The target is a bacterial protein containing an IS200-like transposase domain. The site is a largely helical surface that mixes aromatic side chains with arginines, bordered by loops. The binder is a helical miniprotein of 93 residues.

Target sequence: MPGPLHFSRRNLPHFRLDGASYFITWRLHPTQKELSETERDGVVAILRRFEGHRYRLHGYVVMNDHVHVMVEAVEPWRLHQILHSWKSFSAYTLQRRYGRLGSVWQDESFDRVIRDEAEYAEKRTYILNNPAKRWPNMAGYPWVWAVGE

Starting binder: NALKKELAEATDEVVEALGLLEAGPPTKEQVKKAVAIVKKALKNPKASKEIKKLLKKAIDIIYQLYEARDDETKREELADKLLKTRGKILEAA

Computed backbone of the complex, before any changes:
Amino acid sequence: MPGPLHFSRRNLPHFRLDGASYFITWRLHPTQKELSETERDGVVAILRRFEGHRYRLHGYVVMNDHVHVMVEAVEPWRLHQILHSWKSFSAYTLQRRYGRLGSVWQDESFDRVIRDEAEYAEKRTYILNNPAKRWPNMAGYPWVWAVGE
Amino acid sequence: NALKKELAEATDEVVEALGLLEAGPPTKEQVKKAVAIVKKALKNPKASKEIKKLLKKAIDIIYQLYEARDDETKREELADKLLKTRGKILEAA
């Protein structure tokens, strides 16, 4: 049975043509109140800031206290640089426009390489379903998106 | 808190003067304007020694942004550091 270690780039040419795709999570610092709706707008704007130049977004969800993103870095940009920029500029936005103080995000972030089409589909579904899992009766959650949606 | 409000406004003016959100290389004129804003903030007698140290660090980062004008990834690292320094200034105020 093939696992991720046996996956070849040639078997997913469209999916991996330009580089590796990653699934990323980071969380609000525990001292911070949950993100308001207007603050979630600000975070989404920062995620989209350099789409098409530094990275290609495949999906995201901005929840009340954490963020998930599916992303493909565009050379010469590395994932670490993209993630640092997203966190620093979104923290600035939250501090400047909404009066937040101190560390906005936890220092840790979690990332993992998406290795094949099955993993990609799984993470895409996870992102799209995240709001309904948390708030089962909510319709039309604005701060979620994925390619093909 | 009057000091915190003043420092927030000054550091926002620095971000605007440098075009930090546009991520292009700053010009010499933009650097001079940003440094002048920080030097004005250094004159506030209510600023603690810690705040003055952070403001001086901000000046150093601003000059490094100009030195890195041909290196987009280095400029982004410095921009991140500048925004983090702003956060520390406001936390200390």

All structures and binding changes here are computational predictions, not measurements. At the start, the binder's first helix meets the target's Y92 and R96, and a binder loop reaches R49, F50 and F89. The binder's fourth helix runs from the target's H53, R54 and W77 across S85, S88 and F89 to Y92. Each step is compared with the reference, the best design so far, and all swaps are in the binder.

Step 1, E72D/L83N, is expected to reduce affinity sharply. Both positions are in the fourth helix. E72 hydrogen-bonds to the target's H53, forms a salt bridge with R54 and rests against W77, while L83 lies on the target's S88, F89 and Y92. The variant cannot be placed with confidence. A shorter acid and a polar amide against aromatic rings are both plausible causes, and the pair does not separate them.

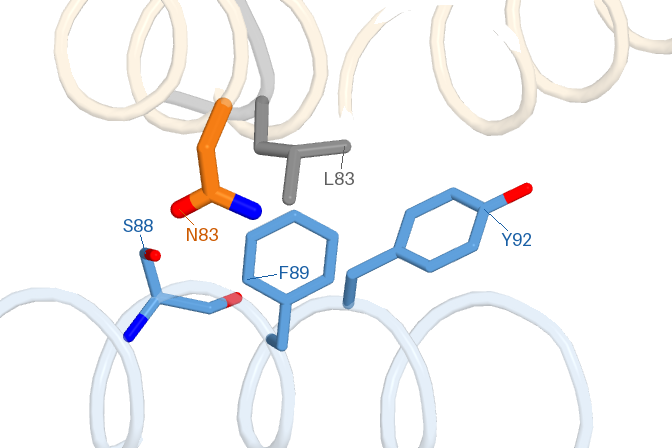
L83N laid onto the earlier pose, with the old side chain in gray, the new one in orange and the target's S88, F89 and Y92 in blue. The close-ups each come from a single predicted structure, whose polar contacts are dashed; a bond that most other predictions lack is treated as absent in the text.

Step 2 tries L83F alone, and predicted affinity falls steeply. Again no reliable binding pose emerges. Phenylalanine is hydrophobic like leucine, so the likely problem is shape: a large, rigid ring may not fit where leucine meets the target's F89 and Y92.

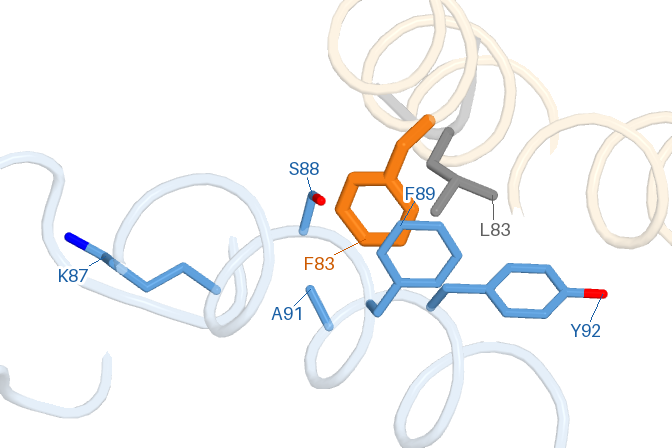
L83F overlaid on the earlier pose, near the target's S88, F89 and Y92.

Step 3, E16D in the first helix, is expected to enhance affinity greatly. Aspartate keeps the salt bridge that glutamate makes with the target's R96, while the binder's L20 loses a backbone hydrogen bond to the target's R49. The shorter acid may hold the charge pair with less flexibility, but the contacts do not explain so large a gain. E16D joins the reference.

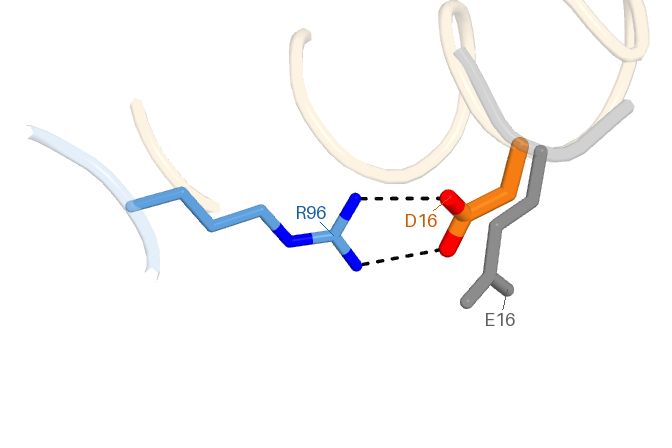
E16D beside the target's R96.

In step 4, D16V/E72R brings a large drop in expected affinity. The binding pose becomes uncertain. Valine cannot form a salt bridge with the target's R96, and arginine puts a positive charge where E72 pairs with the target's R54. Either change could be responsible.

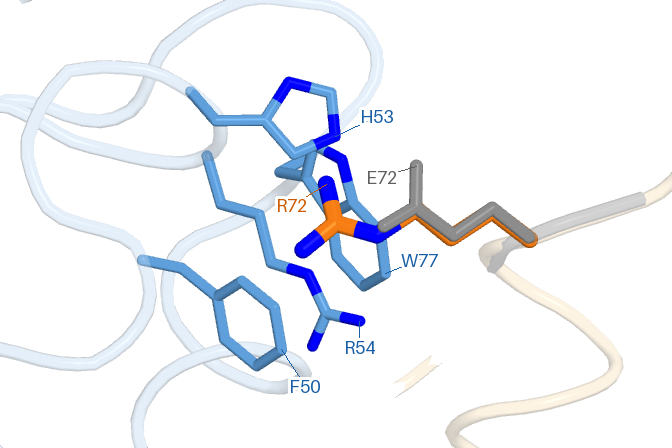
E72R superposed on the earlier pose, with the target's H53, R54 and W77.

With E72I in step 5, affinity is expected to be much lower. Isoleucine still leans on the target's W77, but the hydrogen bond to H53 and the salt bridge with R54 are gone. The binder's L20 regains its backbone bond to the target's R49, evidently without compensating. Nonpolar contact seems a poor substitute for glutamate's polar interactions here.

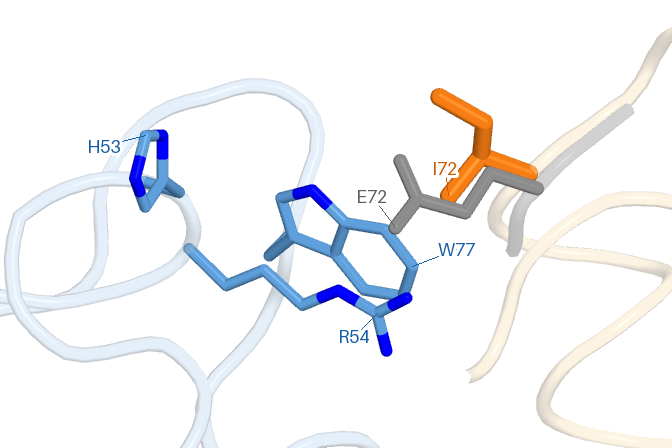
E72I near the target's H53, R54 and W77.

Step 6, R86M in the fourth helix, is expected to reduce affinity substantially. Arginine lies against the target's Y92, whereas methionine finds no lasting partner. Elsewhere the binder's D16 loses its salt bridge with the target's R96, although the binder's L20 and E76 gain interactions with the target's R49. Arginine's flat, charged tip suits an aromatic ring and may help seat this end of the interface.

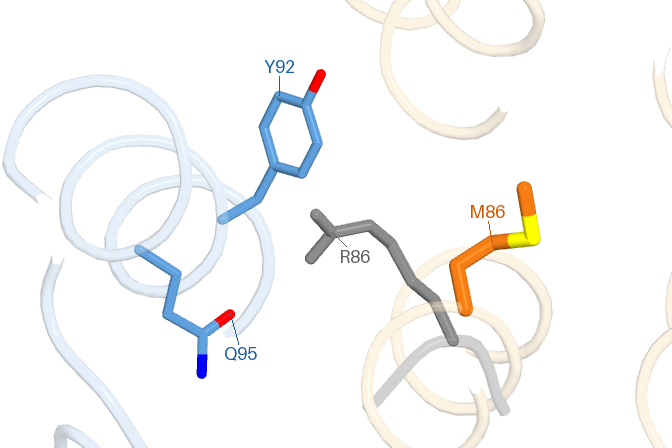
R86M with the target's Y92 and Q95.

Step 7 takes D16V by itself, and expected affinity is far lower. With no acid at this position to pair with the target's R96, the complex has no dependable pose. This swap alone could account for step 4, which therefore says little about E72R.

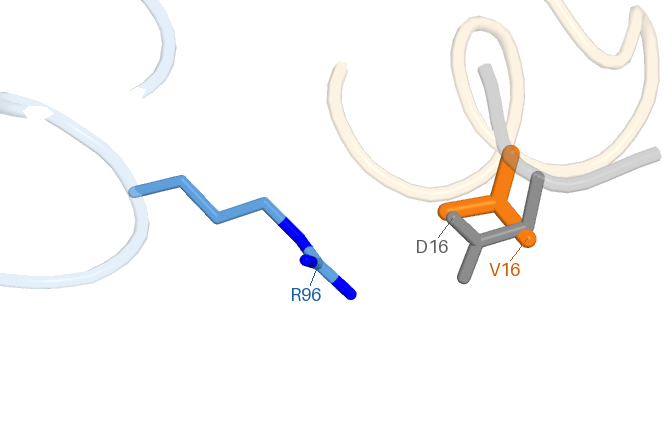
D16V next to the target's R96.

Step 8, T73I/E76D in the fourth helix, is expected to enhance affinity. Threonine touches the target's W77, and isoleucine extends that contact to P76, a natural partner for a nonpolar side chain. Aspartate at binder position 76 keeps the salt bridge with the target's R54, the hydrogen bond to S85 and the contact with W77, though it lies less snugly against R54 and S85. Neither swap is tested alone, so the credit goes to the pair, and both enter the reference.

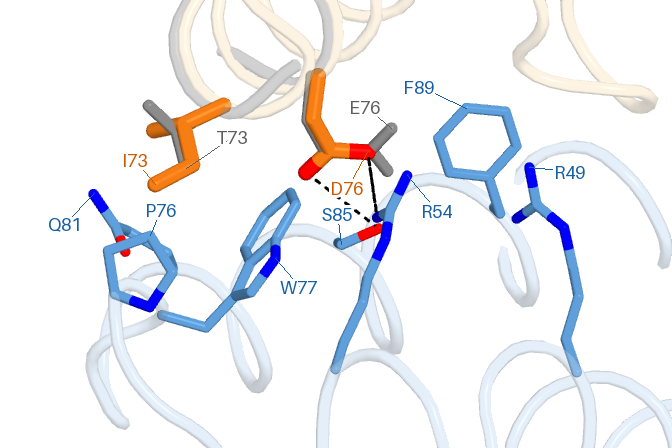
T73I/E76D among the target's R54, P76, W77 and S85.

In step 9, V15E in the first helix lowers predicted affinity considerably. Glutamate touches the target's Y92 as valine does, but that tyrosine loses its hydrogen bond from the binder's D12 and its contact with the binder's L21. A charge in place of a compact nonpolar group probably unsettles the arrangement around the ring.

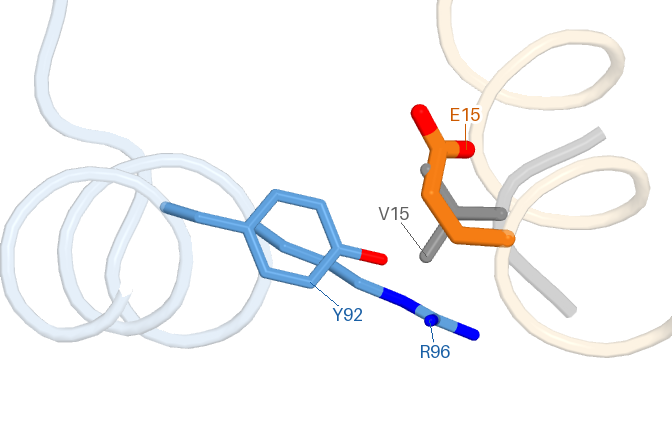
V15E beside the target's Y92 and R96.

Step 10 combines L20I with R86Y, and a large loss of affinity is expected. In the binder loop, leucine only grazes the target's R49 and F89, while isoleucine settles against F89. Tyrosine at binder position 86 does not keep arginine's hold on the target's Y92. The binder's D80 gains a hydrogen bond to the target's H84, but its D12 and D16 lose contacts with the target's R96. The resemblance to R86M points to position 86, without clearing L20I.

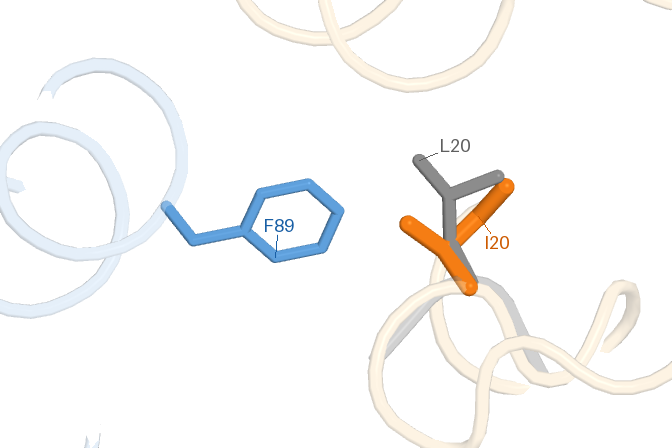
L20I against the target's F89.

For L20Q in step 11, expected affinity drops sharply. No trustworthy pose is found, which leucine's faint contact with the target does not explain. It may instead support the shape of the binder's own loop, a role that polar glutamine could fill poorly.

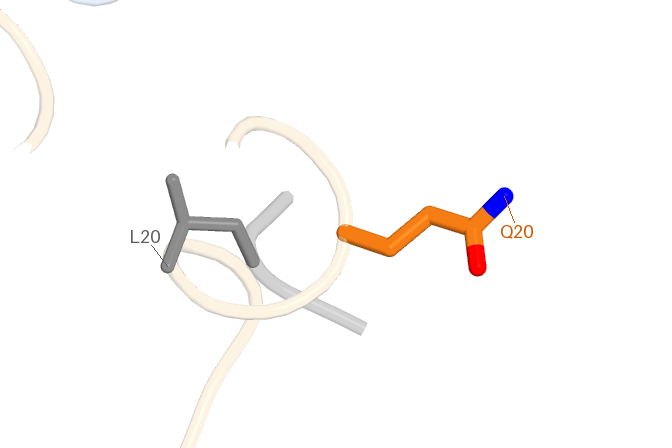
L20Q laid onto the earlier pose, with no target residue near enough to be drawn.

Step 12, D80I in the fourth helix, is expected to enhance affinity. Aspartate touches the target's S88, while isoleucine spreads across H84, S85 and S88. The binder's L21 loses contact with the target's Y92. The gain probably comes from covering more of the target helix without burying a charge. D80I is added to the reference.

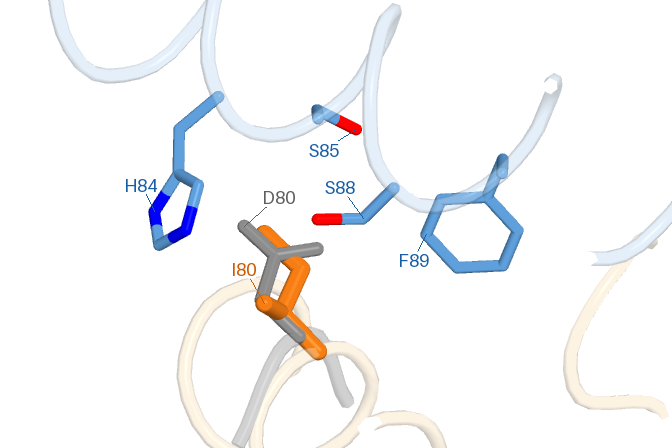
D80I facing the target's H84, S85, S88 and F89.

Step 13, L21E/L83I, leaves predicted affinity about the same. Glutamate keeps the loop's backbone hydrogen bond to the target's R49 and its contact with F89, and adds a salt bridge with R97. Isoleucine at binder position 83 retains the target's F89 and Y92 and also reaches S88. The binder's I73 and I80 pick up the target's Q81 and F89, respectively. These additions bring no net benefit, and the two swaps could offset each other. The reference stays.

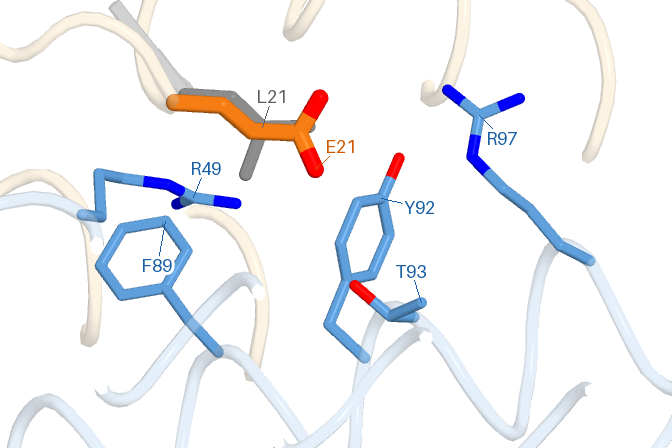
L21E with the target's R49, F89 and R97.

L21I, in step 14, is expected to have little effect on affinity. Isoleucine gives up the backbone bond to the target's R49 but touches Y92 as well as F89, apparently an even trade. The reference keeps leucine.

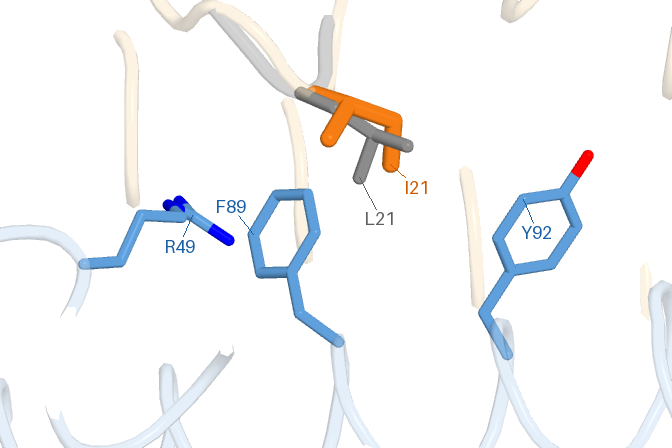
L21I near the target's R49, F89 and Y92.

Step 15, E72N/R86F, is expected to reduce affinity heavily. Asparagine loses glutamate's links to the target's H53 and R54 and only brushes W77, while phenylalanine fails to stay on the target's Y92. The binder's D12 and D16 again lose contacts with the target's R96, and on the target's F89 the binder's I80 replaces A79. Both ends of the interface appear weakened, so neither swap can take all the blame.

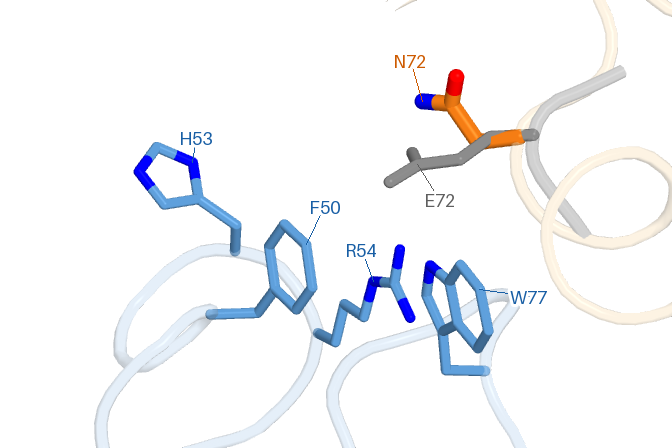
E72N with the target's H53, R54 and W77.

In step 16, E72F/E77K lowers expected affinity. Phenylalanine rests on the target's P76 and W77 but forfeits the interactions with H53 and R54. Binder position 77, also in the fourth helix, hardly reaches the target's Q81 as either glutamate or lysine. Losing E72 is the likelier cause, in line with E72I, though the charge reversal may contribute.

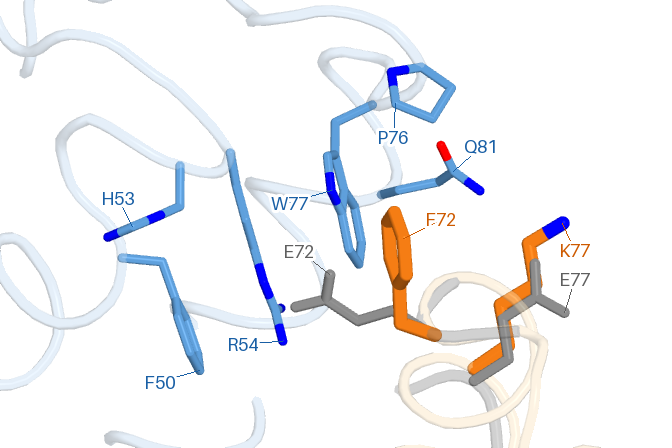
E72F/E77K near the target's H53, R54, P76, W77 and Q81.

The best design is the reference from step 12, carrying E16D/T73I/E76D/D80I. Its interface is modelled with confidence, and its expected affinity is far above that of the start.

Final binder: NALKKELAEATDEVVDALGLLEAGPPTKEQVKKAVAIVKKALKNPKASKEIKKLLKKAIDIIYQLYEARDDEIKRDELAIKLLKTRGKILEAA

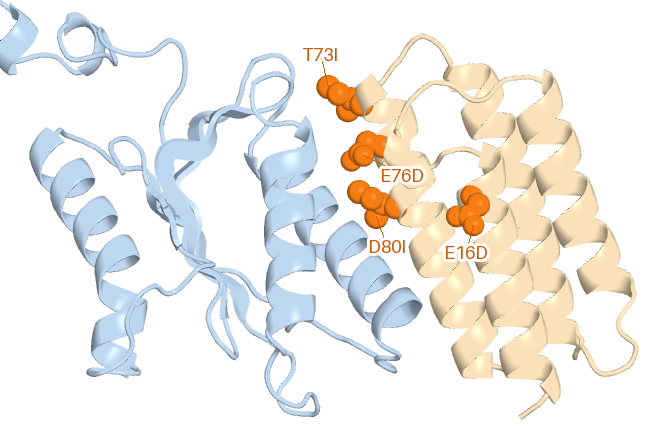
The final complex, with the target in pale blue, the binder in pale orange and the side chains that differ from the start as orange spheres.

For this target, the predictions favor acids at both ends of the interface with nonpolar side chains between them. At one end, the binder's D12 and D16 pair with the target's R96, and aspartate is preferred to glutamate at position 16. At the other, the binder's E72 engages the target's H53 and R54, supported by D76, which is favored together with I73 on the target's P76 and W77. In the middle, isoleucine at binder position 80 covers the target's H84, S85 and S88. The target's F89 and Y92 suit a leucine-sized aliphatic residue at binder position 83, and Y92 is further held by the binder's V15 and R86. Binder position 21 tolerates some variation. The predictions argue against removing the acid at binder position 16 or 72, placing a charge at 15, glutamine at 20 or phenylalanine at 83, and exchanging R86 for a hydrophobic side chain.